# Shaping an antibody interface on a Bacteroidota cupin

A glutamate, set on a strand and met by antibody arginines, marked the site studied here. The target was a cupin type-2 domain-containing protein from Bacteroidota, possibly just one domain of it, and the binder was an antibody Fv. All structures and binding outcomes below came from computational prediction, not from measurement.

Target: MSSNSFLRLKEDILEKELVPGFNARLIHTDEVTIGHVQAQKGSVLPEHQHPHQQVTNVISGKLSMTVDGKTKICEAGDAVVIPGNTPHSAEALTDCYLIDVFHPVREDYK

Starting Fv: VH: QVQLVQSGAEVKKPGSSVKVSCKTSGGTFDDKRINWVRQAPGQGPEWMGRVLPEFDIKNYAQKFQGRITITADKSTSTAYMELSSLTSEDTAIYYCARSNLGLSPYTLYYWGQGTLVTVSS VL: QSVLTQPPSASGTPGQRVTISCSGSSSFIGGISVNWYQHLPGTAPKLLMSSSNKRPSGVPARFSGSKSGTSASLAISGLRSEDEADYYCASLTDAPYMLVFGGGTKLTVL

Predicted starting complex, target first:
């Protein structure tokens, strides 16, 4: 459990490869996990599901998101709400920067 | 409604190349991810690679990296797969396949009829 | 080597229920969706099941899919002679991003 309220992502948090081409710096609290994700052009996040509710915020780039069989190309300023246990996948159509929010904490990412 | 029509069977010598075409008939081409899958006798299917031409995205299976080239021509709604340095182990039926709208990129809804490539001396 | 294992054959008589299993490592099949394909000799392969348990339009309701842990199953109830075919499961690997098929199950209808 971190006792420091102030984080410098690049200095204080190691980058973790979630899947090839999706690399995240993860912040865990008691309730949520927040991922700062860099996605490389052409990378695919395989269709999967997990019990955690998720909000993916596209900060930059173009990201093709499929949620429960529905696909949209998302870009800067778009957000995607993914209920728990809902199949979803993503493809980075350009280099992307995303902020993912999970509730409850993604213990599997620790 | 959507059909993928592939070029005909080919017989090739070891060391040569083959280029298989895959033309979309019916529907649109502009939202297409074209995948190539082969199946050798007595084996399961093997994914080779894909192209998404609108965004200049190509991904190749590591096994074929350096021997495979996948391209697409939007004006003719045709994708191509070229495999070089052929050996007898490349004898297989080669399929093109694509995702339906609203499915994930690797869920292959539409499939071509297959192209038999035989590599023999 | 394939990371998805299927029995090489299965059989049943008309009207029976048959299941075909697909198993993989915990890193691939866990939360990641599995698709099923039917391949009748002399025809193009056909998508039979997506997102582990979703039937595409035109697939009879007697086909169903499920997934638990590192194992997925395709079930066929009310077996018919036209169901005699090869059945393949498919999923993505974690590195590099590569679609992988199972070795296939040849279903014989007696």
């Amino acid at each position: 459990m971190s006792s420091n309220s102030f984080l410098r992502l690049k200095e204080d948090i190691l980058e973790k490869e979630l899947v090839p081409g999706f690399n995240a710096r993860l912040i865990h609290t008691d309730e949520v996990t927040i991922g700062h994700v860099q996605a490389q052009k052409g990378s695919v996040l395989p269709e999967h599901q997990h019990p955690h509710q998720q909000v993916t915020n596209v900060i930059s780039g173009k990201l093709s998101m499929t949620v429960d069989g529905k696909t949209k190309i998302c870009e800067a300023g778009d957000a995607v709400v993914i209920p728990g246990n809902t199949p979803h996948s993503a493809e980075a159509l350009t280099d992307c920067y995303l902020i993912d929010v999970f509730h409850p904490v993604r213990e599997d990412y620790k | 409604q959507v059909q993928l029509v592939q070029s005909g069977a080919e017989v090739k010598k070891p060391g040569s190349s083959v280029k298989v075409s895959c033309k979309t008939s019916g529907g649109t081409f502009d939202d297409k991810r074209i995948n190539w899958v082969r199946q050798a006798p007595g084996q399961g299917p093997e994914w080779m690679g894909r192209v998404l031409p609108e965004f200049d995205i190509k991904n190749y299976a590591q096994k074929f990296q350096g021997r495979i080239t996948i391209t697409a021509d939007k004006s003719t709604s045709t994708a191509y797969m070229e495999l070089s340095s052929l050996t007898s182990e490349d004898t297989a039926i080669y399929y093109c396949a694509r995702s339906n709208l609203g499915l994930s990129p690797y869920t292959l809804y539409y499939w071509g009829q297959g192209t038999l490539v035989t590599v023999s001396s | 080597q394939s990371v998805l294992t299927q029995p090489p054959s299965a059989s049943g008589t008309p009207g029976q229920r048959v299941t075909i299993s697909c198993s993989g490592s915990s890193s691939f099949i866990g939360g990641i969706s599995v698709n099923w394909y039917q391949h009748l000799p002399g025809t193009a392969p056909k998508l039979l099941m997506s997102s582990s348990n979703k039937r595409p339009s035109g697939v009879p309701a007697r086909f169903s899919g499920s997934k638990s842990g590192t194992s997925a199953s395709l079930a066929i109830s009310g077996l018919r002679s036209e169901d005699e075919a090869d059945y393949y499961c498919a999923s993505l690997t974690d590195a590099p991003y590569m679609l992988v098929f199972g070795g296939g199950t040849k279903l014989t209808v007696l």

Residues are numbered sequentially along each chain. Antibody residues are labelled heavy or light, and all others belong to the target.

That glutamate, Glu91, formed salt bridges with heavy Arg33 and Arg50. Nearby, heavy Phe55 and Ile57 rested against Leu93. Light Ser33 and Ser51 hydrogen-bonded to Glu47, which lay in a loop beside Pro46. Each variant was built on and compared with the incumbent, the best design up to that point.

## The partners of Glu91 and Glu47

The first variant combined heavy R33N and G102W with light S51Y, and its predicted affinity was severely compromised. No reliable pose emerged. Asparagine lacked the charge that heavy Arg33 had offered Glu91, while large rings replaced light Ser51, a partner of Glu47, and heavy Gly102, which had grazed Thr66, Gly69 and Thr71. Lost charge, crowding or both could have been responsible.

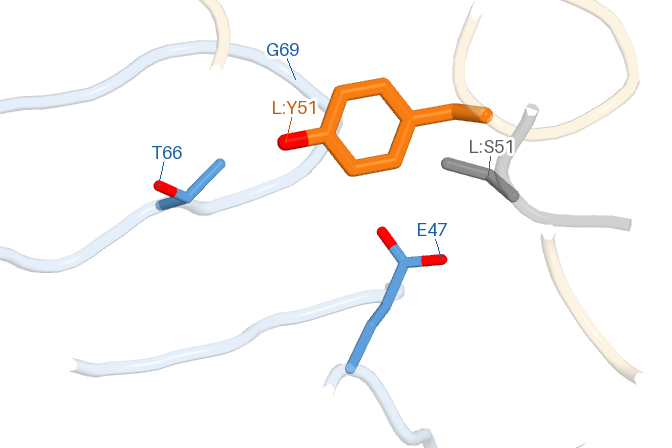
Light S51Y near Glu47, Thr66 and Gly69, with the old side chain in gray, the new one in orange and target residues in blue. These views use one predicted model apiece and draw its polar contacts as dashes; some don't hold up in repeat predictions, and the text doesn't count them.

Light G31P, S33W and Y97T together were predicted to strongly disfavor complex formation. The variant could not be placed with confidence. Light Gly31 had bonded backbone to backbone with Gln49, and proline restricts the backbone and has no amide hydrogen to donate. Tryptophan removed the small hydroxyl side chain that had engaged Glu47, and threonine removed a ring that had brushed Val44.

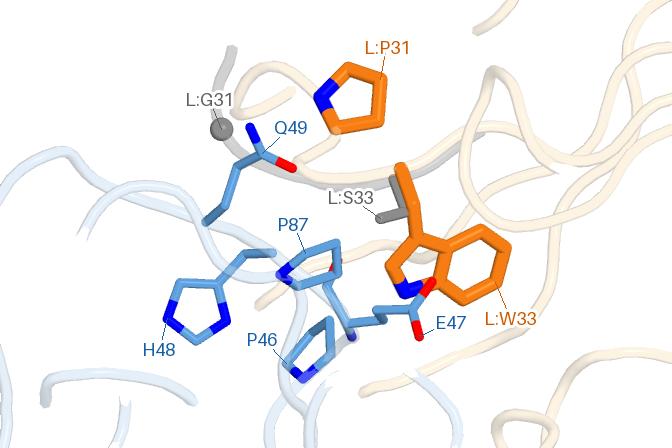
Light S33W and G31P, overlaid on the incumbent's pose, near Pro46, Glu47, His48 and Gln49.

Heavy R33N, D56Y and I57T with light S51T ranked far worse than the incumbent in the predictions. The binding position was again uncertain. Besides giving up the heavy Arg33 salt bridge, this variant shortened heavy Ile57, which had lain against Lys41, Gly42 and Leu93, and made it more polar. It also altered residues beside Lys41 and Glu47, so no single cause could be assigned.

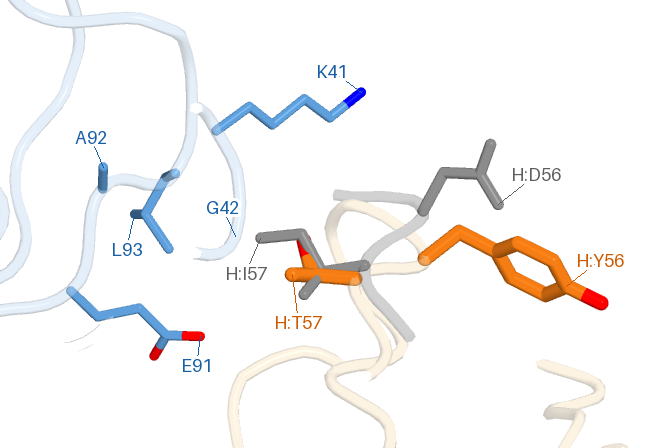
Heavy I57T and D56Y, overlaid on the incumbent's pose, near Lys41, Gly42 and Leu93.

## The CDR3 loops and light CDR2

With heavy S99D and light D94A and Y97F, predicted affinity was much higher. Light Asp94 had only skimmed Pro20, whereas alanine settled against Val19 and Pro46. Light Phe97 packed on Val44, which the tyrosine had hardly reached. Removing a charge and a hydroxyl plausibly suited this nonpolar patch, though neither replacement was tested alone.

Heavy position 99 made no lasting target contact in either form, but its loop gained some: heavy Ser104 bonded to Glu47, heavy Pro105 met Thr66, and heavy Tyr106 traded Val44 packing for a bond to Glu91. Light Ile32 left Pro46. This variant became the incumbent.

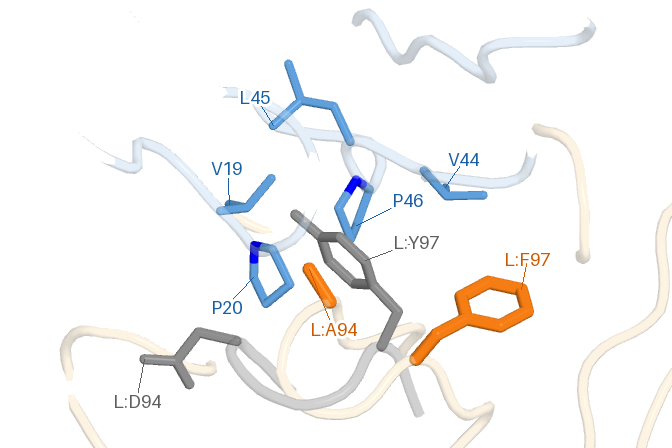
Light Y97F and D94A beside Val19, Pro20, Val44 and Pro46.

For heavy S104A, predicted affinity was essentially unaltered. The serine's hydrogen bond to Glu47 gave way to simple packing on the same residue, suggesting that the hydroxyl contributed little overall. The incumbent stayed.

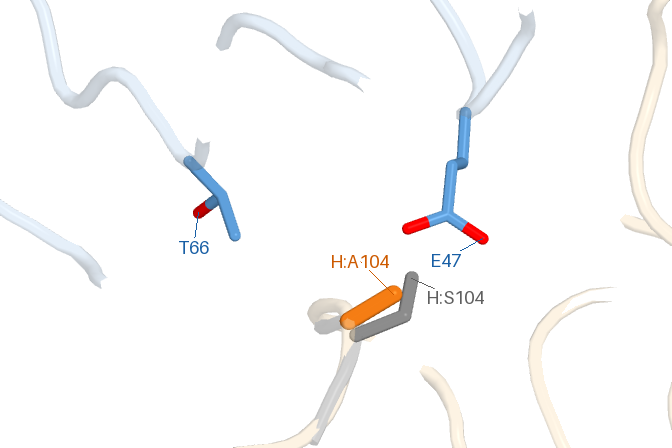
Heavy S104A beside Glu47 and Thr66.

Light K54R likely left complex formation unaffected, according to the model, and was not kept. The lysine, salt-bridged to Asp68 at the start, by now scarcely reached Asp68 and Gly69. Arginine lay against Asp68 and bonded to its backbone, but such polar contacts may barely repay the cost of displacing water.

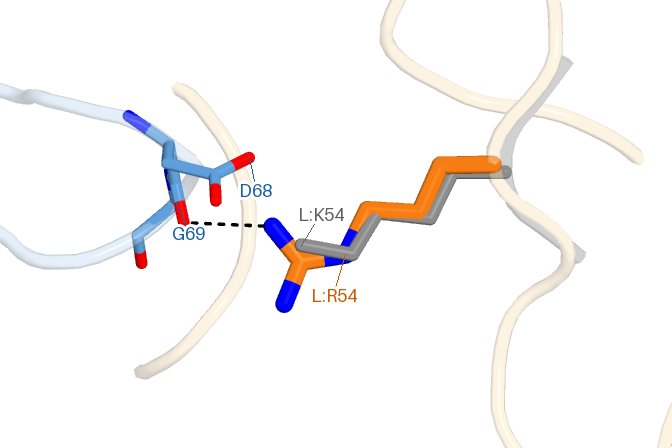
Light K54R beside Asp68 and Gly69.

Heavy P105A was computed to be far worse than the incumbent. Proline had packed on Thr66, and with alanine no dependable pose remained. Because this replacement stood alone, the loss could be traced to it. The proline ring probably both supplied contact surface and held heavy CDR3 in shape.

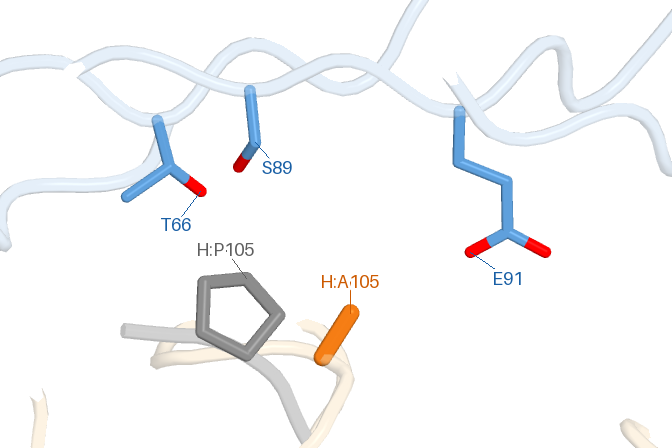
Heavy P105A near Thr66, Ser89 and Glu91.

Heavy S104A with light N53T and K54R seemingly had about the same modelled affinity as the incumbent. The alanine again packed on Glu47, and light position 53 stayed clear of the target. Light Arg54 added a salt bridge to its backbone bond with Asp68, and heavy Tyr106 regained Val44. These extra contacts brought no evident benefit, and the incumbent stood.

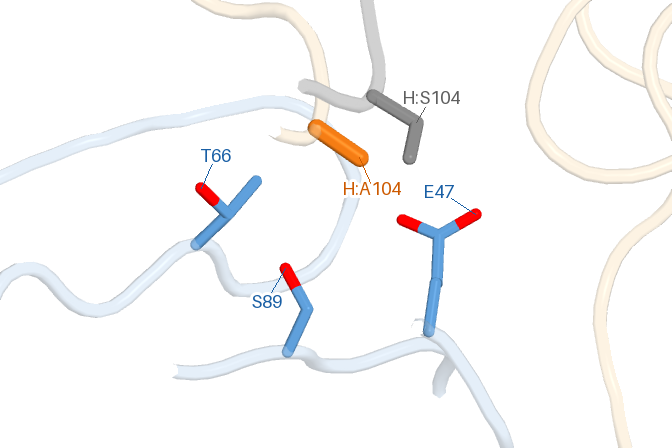
Heavy S104A near Glu47, Thr66 and Ser89.

Light L92F improved predicted affinity. Leucine had covered Pro46, and phenylalanine extended that contact to Glu47. Aromatic rings often sit well against proline, which may explain the gain. The heavy chain also adjusted: its Asn59 bonded to the Gly42 backbone and its Gly102 and Leu103 to Thr71, while its Arg33, Ser104 and Tyr106 lost hydrogen bonds to Ser64, Glu47 and Glu91, respectively. The replacement was carried forward.

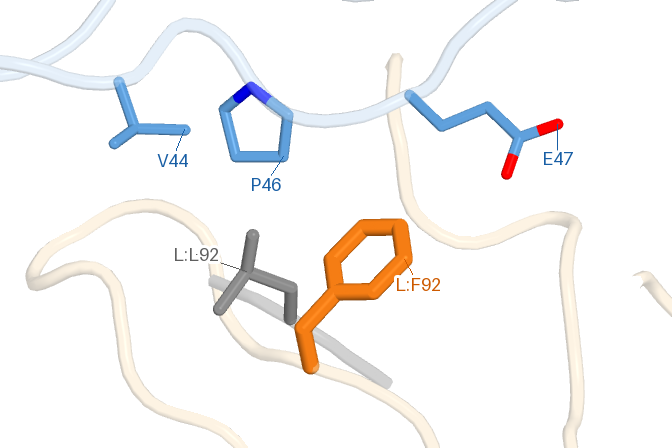
Light L92F beside Val44, Pro46 and Glu47.

Heavy Y106F was expected to favor complex formation. In the incumbent, the tyrosine had packed on Val44 and Ser89 and hydrogen-bonded to the latter. Phenylalanine kept only Val44, so the hydroxyl may have cost more to bury than it returned. Heavy Arg50 took over the Gly42 bond from heavy Asn59, heavy Ser104 packed on Glu47, and light Gly31 regained Gln49, while the bonds to Thr71 lapsed. This became the incumbent.

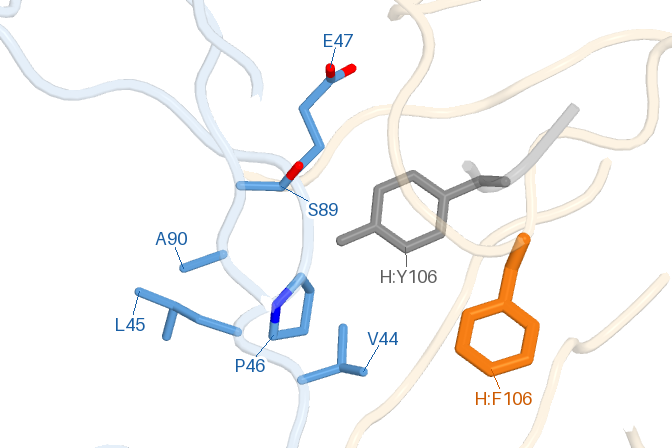
Heavy Y106F near Val44, Pro46 and Ser89.

Heavy K32S, L52I, L103V and S104A together ranked better in the predictions and were adopted. Heavy Ala104 moved from the serine's place on Glu47 to pack on Thr66 and bond through its backbone to Thr71. The other replaced positions touched the target faintly or not at all. Heavy Phe55 gained Thr94 and heavy Pro105 gained Glu91, while heavy Phe106 left Val44 and light Gly31 and Ser33 lost their backbone bonds. A subtle reseating of the loops may have helped, but S104A had been neutral earlier and could not take the credit alone.

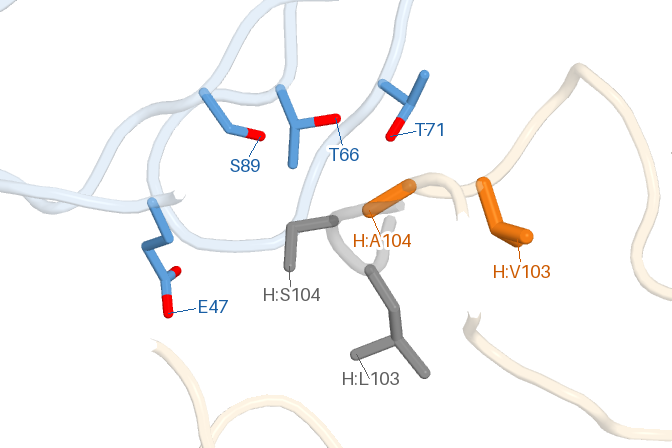
Heavy S104A and L103V near Glu47, Thr66 and Thr71.

## Heavy CDR2 and light CDR1

With heavy F55G, D56Y, N59Y and G102H, predicted affinity was much lower. Glycine kept the backbone bond to Lys41 but lost the phenylalanine's packing on Lys62, Leu93 and Thr94, a plausible source of the drop. Heavy Tyr56 made no steady contact, and heavy Arg50 lost its Gly42 bond. Heavy Tyr59 retained a bond to Gly42 and added packing there, heavy His102 reached Ile73, and heavy Leu101 engaged Ser64 and Leu93, but these did not compensate.

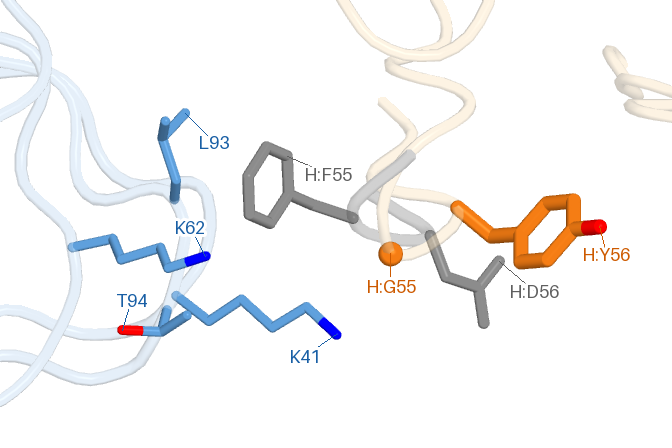
Heavy F55G and D56Y near Lys41, Lys62, Leu93 and Thr94.

Heavy D56P left predicted affinity about unaltered and was set aside. Aspartate had only brushed Lys41. With proline, the backbone bonded to that lysine, while heavy Phe55 lost touch with Lys62. The negative charge therefore seemed dispensable.

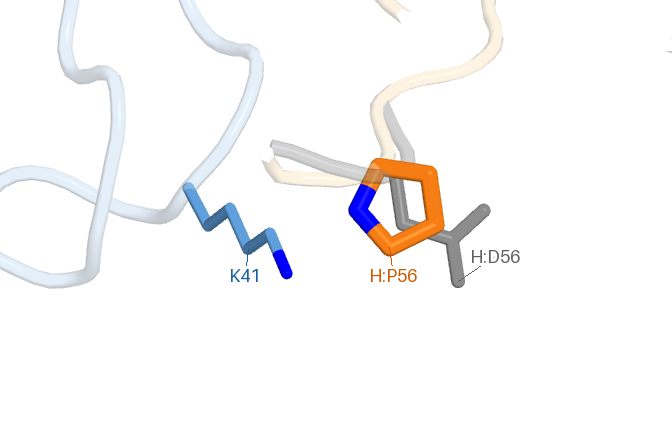
Heavy D56P beside Lys41.

Heavy R33N, R50H and F55M were predicted to strongly disfavor complex formation. Neither asparagine nor histidine held a target contact, so the salt bridges to Glu91 vanished. The Fv took a different pose, with heavy Met55 against the target's Lys10 and Tyr97 instead of the Leu93 patch. The arginines had probably helped fix the orientation, although the simultaneous loss of the ring prevented a clean attribution.

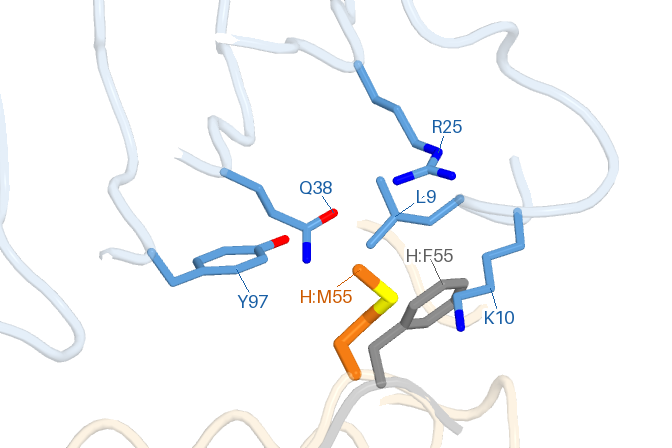
Heavy F55M, with the incumbent overlaid on the variant's pose, near the target's Leu9, Lys10 and Tyr97.

Light G31Y was computed to be roughly equivalent to the incumbent and was not retained. Glycine no longer held a steady contact, whereas tyrosine bonded to Glu47 and lay against Glu47, His48, Gln49 and Pro87. Heavy Leu101 also reached Ile73, and light Phe28 met Val19 and Leu45. The contacts did not explain why this larger interface brought no gain.

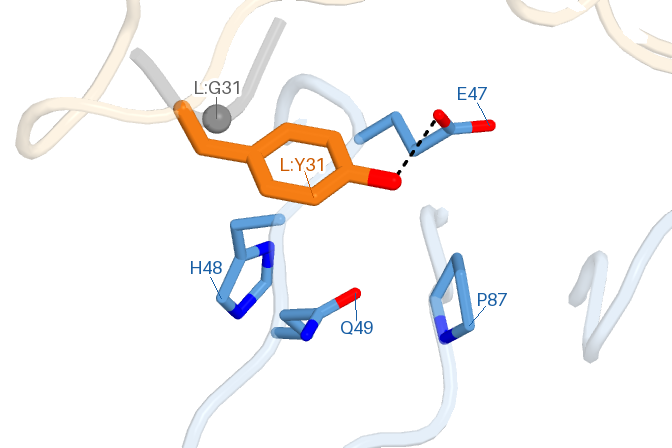
Light G31Y beside Glu47, His48, Gln49 and Pro87.

## The whole interface

The best design carried heavy K32S, L52I, S99D, L103V, S104A and Y106F with light L92F, D94A and Y97F. It was predicted to bind far better than the starting Fv, with a confidently modelled interface.

Final Fv: VH: QVQLVQSGAEVKKPGSSVKVSCKTSGGTFDDSRINWVRQAPGQGPEWMGRVIPEFDIKNYAQKFQGRITITADKSTSTAYMELSSLTSEDTAIYYCARDNLGVAPFTLYYWGQGTLVTVSS VL: QSVLTQPPSASGTPGQRVTISCSGSSSFIGGISVNWYQHLPGTAPKLLMSSSNKRPSGVPARFSGSKSGTSASLAISGLRSEDEADYYCASFTAAPFMLVFGGGTKLTVL

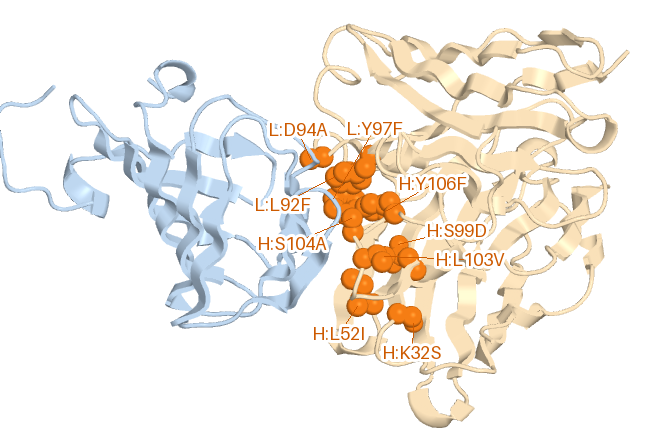
The final complex, with the target in pale blue, the Fv in pale orange and side chains that differ from the start as orange spheres.

The predictions favored positive charge facing Glu91, supplied by heavy Arg33 and Arg50, with hydrophobic heavy Phe55 and Ile57 covering Leu93. They favored nonpolar side chains over Val19, Val44 and Pro46: phenylalanine at light 92 and 97 and alanine at light 94. Heavy CDR3 did best with proline at 105 and phenylalanine at 106, while light Ser33 and Ser51 remained the small hydrogen-bonding partners of Glu47.

The clearest thing to avoid was replacing heavy Pro105 with alanine. Variants that removed heavy Arg33 or Phe55, or put large rings in place of those light serines, also fared poorly in the predictions, though always alongside other replacements. Extra contacts from light positions 31 and 54 or heavy position 56 offered no predicted advantage.